Substitutions in a minibinder against a Phd/YefM antitoxin

The target was a type II toxin-antitoxin system Phd/YefM family antitoxin from Gluconobacter.

Target sequence: MQILTYSDARARLKELMERVSEEHQEVVITRKNGKPVLMVSLEDWNALQETARLLAVPENVESLAQSIMQLEADMKPVREGRGT

Starting minibinder: PSLEDQLVDLVLLALAIILNAEKYNREFGLEEFPELHKDARIELIPIVNVYRRYKAGEVSDGEAEEHIREASEKLNGLWAKLKRVIREAIRAS

Structure prediction before any mutation:
Amino acid sequence: MQILTYSDARARLKELMERVSEEHQEVVITRKNGKPVLMVSLEDWNALQETARLLAVPENVESLAQSIMQLEADMKPVREGRGT
Amino acid sequence: PSLEDQLVDLVLLALAIILNAEKYNREFGLEEFPELHKDARIELIPIVNVYRRYKAGEVSDGEAEEHIREASEKLNGLWAKLKRVIREAIRAS
């Protein structure tokens, strides 16, 4: 995540917007006495919101969790497997 | 499965890669894990947007099928790489 001051972002705003859109990398813009603001492409924002909607469906969450647990089980060493 | 279900499955696969890469990076700290996270995120964004546009009728079945084939090939490759890196890290520990 890239962090820029307001002054830096203001000086190069057009270039920054092009980079954020093309490289899918959000930027945090800070000010001395203001809350930081996130700059993100509309495409990435829409993808984030749709991903959140997909994860609000319990079946999808269960499928994801099972995939993660199955990977964990597969990575545990099998000491005995097949003896000789 | 429907094309819509196949797109959702690919989204879930990309998320599984990202979450496991994060988990095993905390344990082993290998540079391959942030790289896998980044590569899976780069694939995730277009898949989710194809899914959203397909539901909206903006993407044809043929276009969706092409995206699914390409994304499936890339994500299955990343999944296999993730497993290999984890196994190598466990063996080295």
């Amino acid at each position: 995540m890239q962090i820029l001051t307001y002054s830096d972002a203001r000086a190069r705003l057009k270039e920054l917007m092009e980079r954020v859109s093309e490289e899918h990398q959000e930027v945090v813009i800070t000010r001395k006495n203001g809350k930081p603001v996130l700059m993100v492409s509309l495409e990435d924002w829409n993808a984030l919101q749709e991903t959140a909607r997909l994860l609000a469906v319990p079946e999808n969450v269960e499928s994801l969790a099972q995939s993660i647990m199955q990977l964990e089980a597969d990575m545990k060493p099998v000491r005995e497997g097949r003896g000789t | 499965p429907s094309l819509e279900d196949q797109l959702v499955d690919l989204v879930l696969l990309a998320l599984a890669i990202i979450l496991n890469a994060e988990k095993y990076n905390r344990e082993f700290g290998l540079e391959e894990f942030p790289e896998l996270h980044k590569d899976a995120r780069i694939e995730l964004i277009p898949i989710v947007n194809v899914y959203r546009r397909y539901k909206a009728g903006e993407v044809s079945d043929g276009e969706a099928e092409e995206h699914i084939r390409e994304a499936s090939e890339k994500l299955n490759g990343l999944w296999a790489k993730l497993k290999r890196v984890i196994r190598e890290a466990i063996r080295a520990s």

Every structure and every effect on binding described here was predicted by computer, not measured.

The first variant combined Leu15Lys, Lys55His and Leu82Arg. Binder Leu15 had rested against target Thr51, Leu55 and Leu64, Lys55 had formed a salt bridge with target Glu50, and Leu82 had grazed target Leu71. The variant ranked far lower than the start and was dropped. It could not be placed reliably on the target. Adding charges beside hydrophobic surfaces while removing a salt bridge may have been too much, but no single substitution could be blamed.

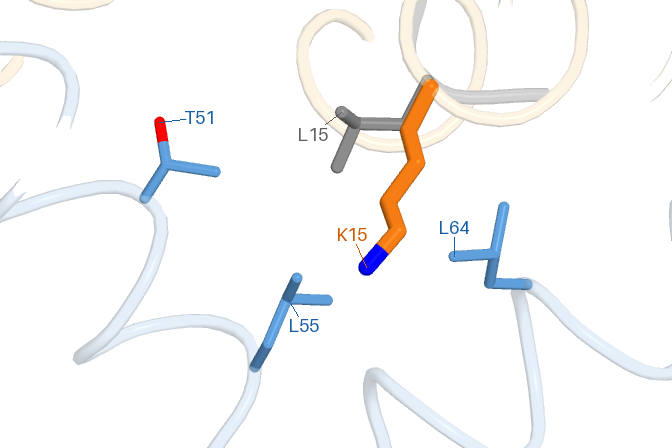
Leu15Lys, overlaid on the earlier design's pose, with the old side chain gray, the new one orange, and target Thr51, Leu55 and Leu64 blue. The close-ups each come from a single predicted structure, whose polar contacts are dashed; the description keeps to bonds found in a majority of the models.

Val11Tyr and Leu12Gln replaced binder residues that touched target Leu54 and Asn60, respectively. This variant was expected to be a much weaker binder. Its placement was also uncertain; perhaps a bulky ring and a polar amide fitted poorly where two aliphatic side chains had been.

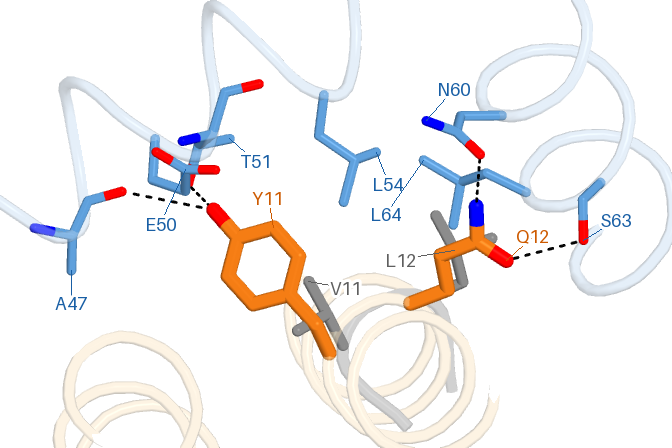
Val11Tyr and Leu12Gln near target Leu54, Asn60 and Leu64.

Ile42Leu and Val48Ala altered the binder's second helix, where Ile42 had no consistent partner and Val48 met target Ala47 and Glu50. The pair ranked higher and became the working design. Leu42 reached target His24, while Ala48 kept only target Ala47. Binder Arg41 gained a salt bridge with target Asp44, and Ile45 added contacts with target Asp44 and Ala47. The smaller alanine may have let the helices settle closer, though neither substitution was tested alone.

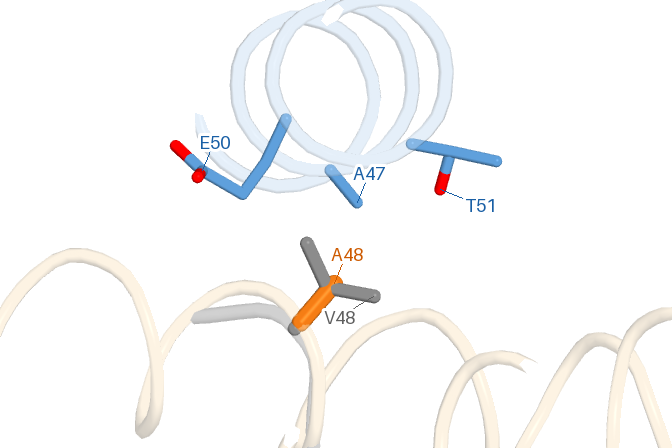
Val48Ala with target Ala47, Glu50 and Thr51.

Next came Asn20Ser, Pro46Gly and Ile47Thr. Asn20 had touched target Leu71, Pro46 had brushed target Glu43, and Ile47 had no lasting contact. Expected to be a stronger binder, this variant became the working design. Ser20 still met target Leu71, and the other two new residues stayed free of the target. Binder Leu82 now engaged target Leu71 and Lys83 paired with target Asp74, although Leu19 lost target Leu64 and Ile45 lost target Asp44. Removing a proline from within a helix may have helped indirectly.

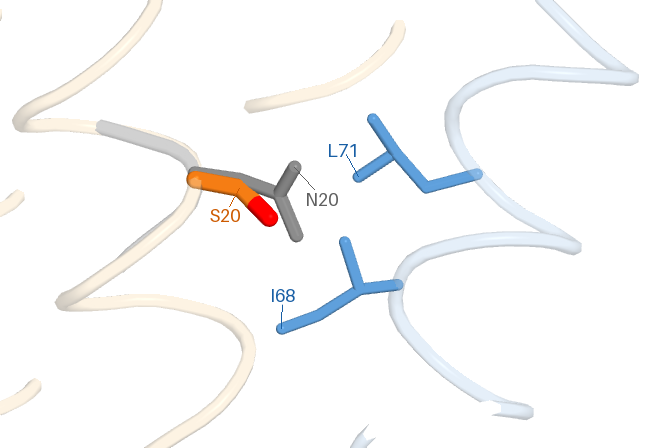
Asn20Ser with target Ile68 and Leu71.

Ser20Trp, Trp79Ser and Ile86Tyr rearranged the bulk around one target helix, where Ser20 touched target Leu71, Trp79 target Ser67 and Leu71, and Ile86 target Met75. The ranking hardly moved, so the working design stayed. Trp20 spread across target Ile68, Leu71, Glu72 and Met75, and Tyr86 added target Lys76. However, Ser79 scarcely reached the target, and binder Lys23 lost its salt bridge to target Glu72. Gains and losses may have cancelled.

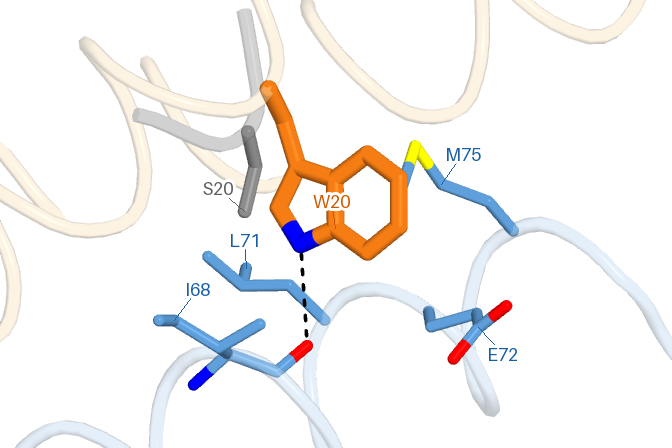
Ser20Trp with target Ile68, Leu71, Glu72 and Met75.

Another variant carried Ser20Val, Lys23Tyr and Arg52Glu. Ser20 had contacted target Leu71, Lys23 had paired with target Glu72, and Arg52 had lain along target Asn46 and Glu50. It ranked far lower. Val20 added target Ile68, but Tyr23 found no partner and Glu52 sat near the likewise negative target Glu50. Losing an attraction while creating a repulsion probably outweighed the extra packing.

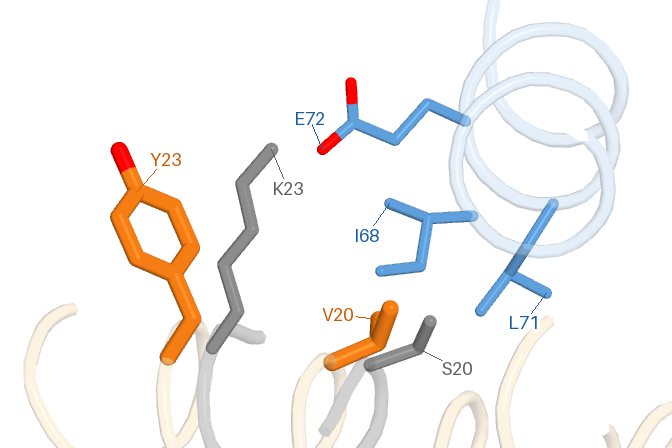
Ser20Val and Lys23Tyr with target Ile68, Leu71 and Glu72.

Leu15Lys was then combined with Ala48Pro and Arg87Lys. Leu15 had contacted target Leu55 and Leu64, Ala48 target Ala47, and Arg87 target Met75. Predicted binding was about unchanged, and the variant was not kept. All those contacts survived, and Pro48 added target Glu50. Lysine's long hydrocarbon stem can apparently stand in for leucine here, suggesting that Leu15Lys alone did not explain the first variant's fall.

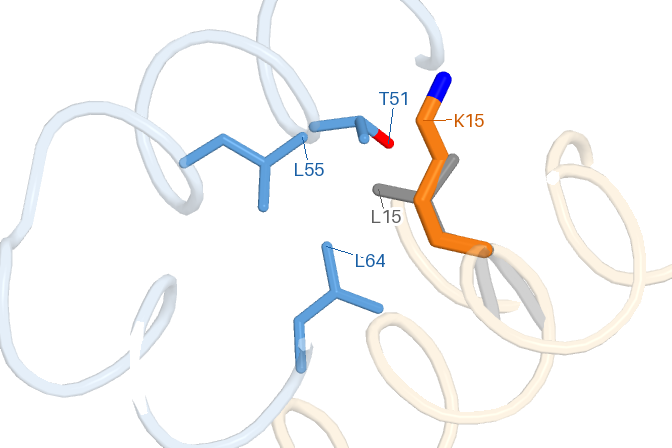
Leu15Lys with target Thr51, Leu55 and Leu64.

Ile45Arg, Asn49Ile and Ile90Val followed. Ile45 had nestled among target His24, Glu43 and Ala47, Asn49 had hydrogen-bonded to the backbone of target Glu43, and Ile90 had touched target Met75. The result was expected to be a much weaker binder. Arg45 formed a salt bridge with target Asp44, but binder Arg41 lost its own bridge there and its hydrogen bond to target His24. Ile49 offered only packing, and Val90 lost contact. The new charge pair seemed to displace an existing network instead of extending it.

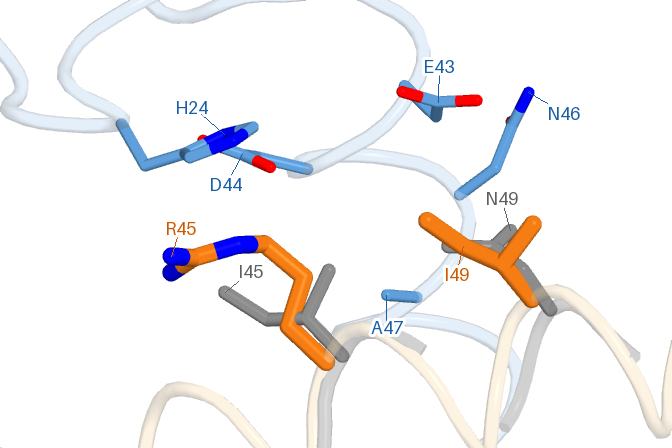
Ile45Arg and Asn49Ile with target His24, Glu43, Asp44 and Ala47.

Phe28Tyr, Ile45Phe and Asn49Arg changed one residue with no regular target contact and the same two beside target Glu43. This variant ranked lower. Phe45 touched target Ala47 and Leu48 but not His24, and Arg49 met target Glu43 without the backbone hydrogen bond. Binder Arg41 again lost target Asp44, suggesting that larger side chains disturbed this patch.

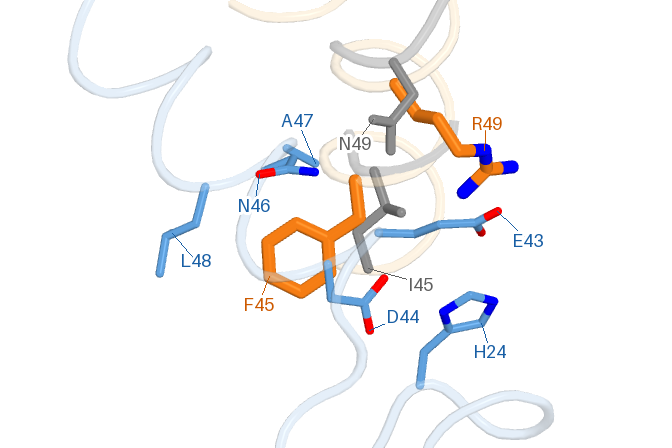
Ile45Phe and Asn49Arg with target His24, Glu43, Ala47 and Leu48.

Val11Leu, Lys23Leu and Ala48Val replaced the partners of target Leu54, Glu72 and Ala47, respectively. A weaker binder was predicted. Leu11 kept its contact, but Leu23 could not supply the salt bridge. Val48 touched more of the target, yet binder Ile45 lost target Ala47. The missing charge and the renewed bulk at position 48 were both plausible causes.

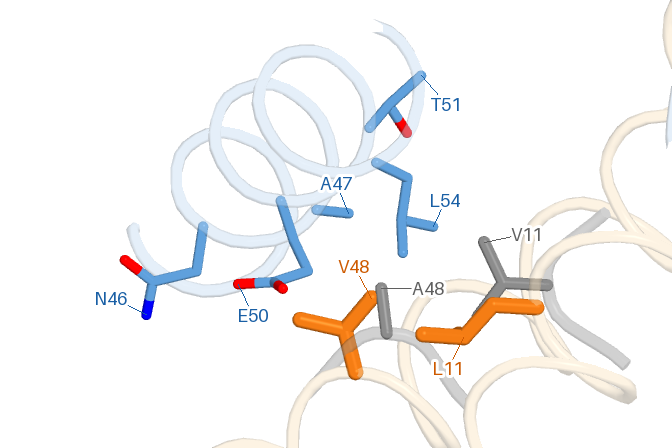
Ala48Val and Val11Leu with target Asn46, Ala47, Glu50 and Leu54.

In the variant with Leu12Ile, Leu15Ser and Ile45Pro, the old residues had touched target Asn60, target Leu55 and Leu64, and the patch around target His24, respectively. It ranked lower. Ile12 added target Ser63 and Leu64, but Ser15 and Pro45 made only glancing contacts, and binder Arg41 lost its bonds to target His24 and Glu26. The shorter side chains probably left the interface underfilled.

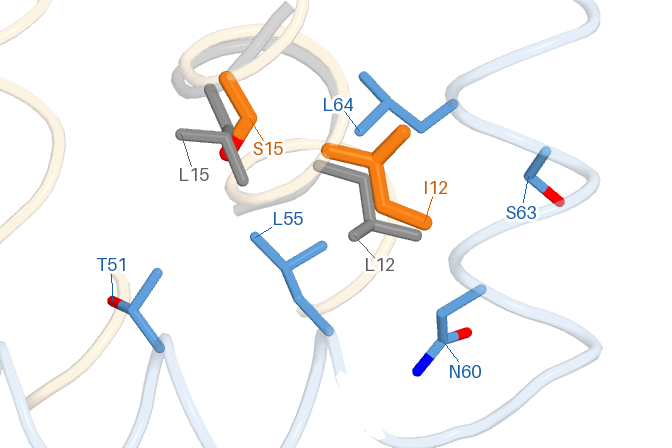
Leu12Ile and Leu15Ser with target Leu55, Asn60, Ser63 and Leu64.

Glu4Lys and Glu43Gln replaced two binder glutamates that had no persistent target contact. The variant ranked about level with the working design and was set aside. Neither new residue engaged the target, which likely explained the lack of effect.

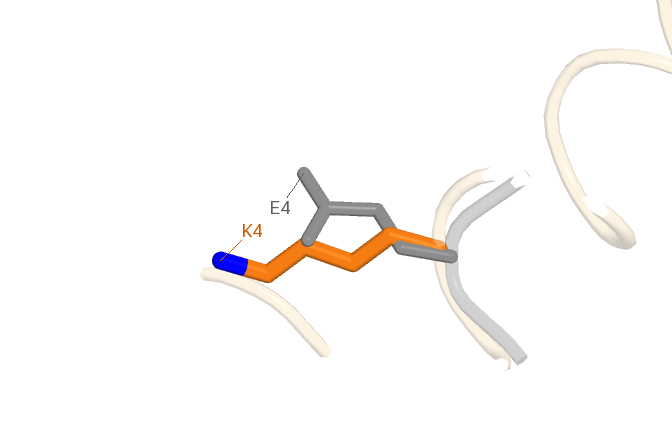
Glu4Lys, with no target residue near enough to draw.

Leu44Tyr and Tyr54Leu changed a binder leucine that skimmed target Thr51 and a binder tyrosine without a partner. Expected binding stayed much the same, as did the working design. Tyr44 hydrogen-bonded to target Thr51 and the backbone of target Ala47, while binder Leu54 remained unengaged. Binder Leu15 lost target Leu55 and Leu64, so the new bonds may have been paid for in hydrophobic packing.

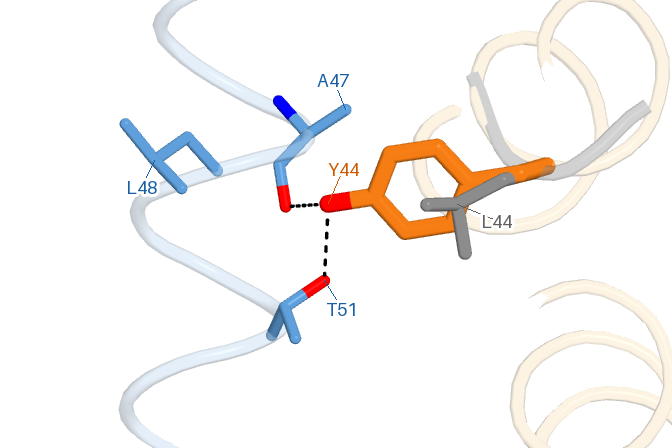
Leu44Tyr with target Ala47, Leu48 and Thr51.

Leu15Phe, Leu19Pro and Ala48Lys came together. Leu15 had lain against target Leu55 and Leu64, Leu19 against target Ile68, and Ala48 against target Ala47. The variant ranked far lower. Phe15 kept the leucine's contacts and Lys48 hydrogen-bonded to target Thr51, but Pro19 lost touch and binder Arg41 gave up its salt bridges. Proline may have distorted the first helix, and lysine may have crowded the second.

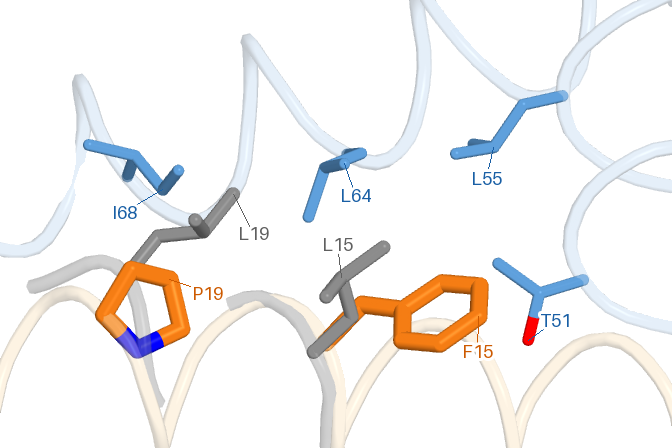
Leu15Phe and Leu19Pro with target Thr51, Leu55, Leu64 and Ile68.

Tyr24Leu, Ala48Lys and Arg52Gln replaced residues touching, in turn, target Leu71, target Ala47, and target Asn46 and Glu50. This was expected to be a far weaker binder. No dependable bound arrangement emerged, so contacts could not explain the result, though a long side chain at position 48 was again a suspect.

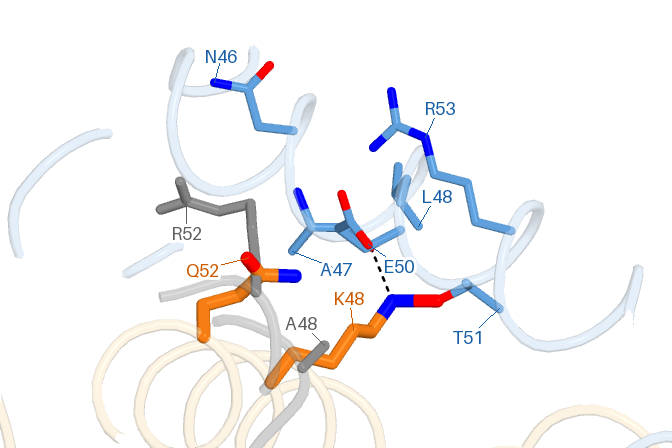
Ala48Lys and Arg52Gln with target Asn46, Ala47, Glu50 and Thr51.

Leu42Glu, Asn49Lys and Arg52Lys all fell in the second helix. Leu42 had met target His24, Asn49 the backbone of target Glu43, and Arg52 target Asn46 and Glu50. The combination ranked lower. Lys49 formed salt bridges with target Glu43 and Asp44, but Glu42 disengaged and Lys52 barely reached its neighbours. The new charge pairs apparently did not repay the lost packing and backbone hydrogen bond.

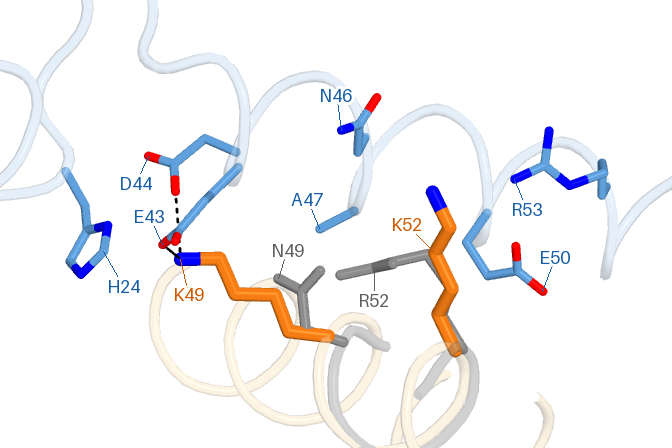
Asn49Lys and Arg52Lys with target Glu43, Asp44, Asn46 and Glu50.

Leu19Ala, Arg26Ala and Pro34Thr changed one residue that touched target Ile68 and two without stable contacts. The variant ranked higher and became the working design. Ala19 only grazed target Ile68, and Ala26 and Thr34 stayed off the interface. Binder Leu15 regained target Thr51, and Tyr24 leaned on and hydrogen-bonded to target Glu72, while Ser20 and Leu82 left target Leu71. A smaller residue at position 19, or the removal of another helical proline, may have let the binder reseat itself.

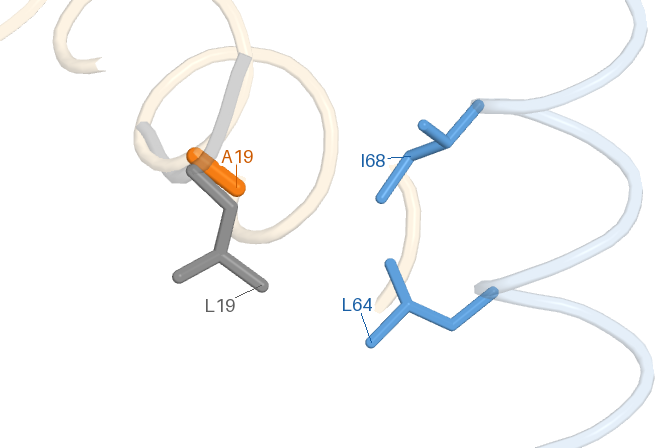
Leu19Ala with target Leu64 and Ile68.

This design was the best overall and was expected to be a much stronger binder than the start, with a confidently predicted interface. It carried Leu19Ala, Asn20Ser, Arg26Ala, Pro34Thr, Ile42Leu, Pro46Gly, Ile47Thr and Val48Ala.

Final sequence: PSLEDQLVDLVLLALAIIASAEKYNAEFGLEEFTELHKDARLELIGTANVYRRYKAGEVSDGEAEEHIREASEKLNGLWAKLKRVIREAIRAS

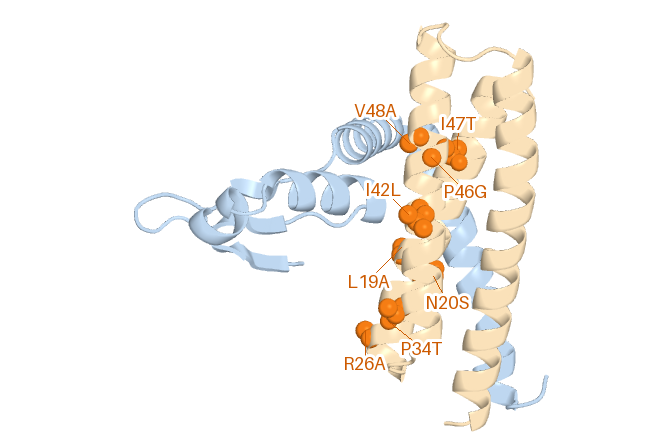
The whole final complex, with the target pale blue, the binder pale orange and the substituted side chains as orange spheres.

The predictions favored a binder that covered the target's hydrophobic helical surfaces. Binder Val8, Val11, Leu12 and Leu15 lined the stretch from target Thr51 to Leu64, with position 15 appearing to need a long nonpolar reach. Binder Trp79, Lys83, Ile86, Arg87 and Ile90 together covered target Leu71, Met75 and Val78. Positive side chains were favored opposite the target's acids: Lys23 for target Glu72, aided by Tyr24; Arg41 for target Glu26 and Asp44; and Arg52 and Lys55 for target Glu50.

In the binder's second helix, the predictions favored medium aliphatic residues at 42 and 45, a compact one at 48, and a hydrogen-bonding asparagine at 49. They disfavored variants that removed the charge at 23, put an acid at 52 or a lysine at 48, or replaced Ile45 or Asn49. Because substitutions always came in groups, these preferences remained inferences. Modest changes that preserved the network around Arg41 fared better than new contacts gained at its expense.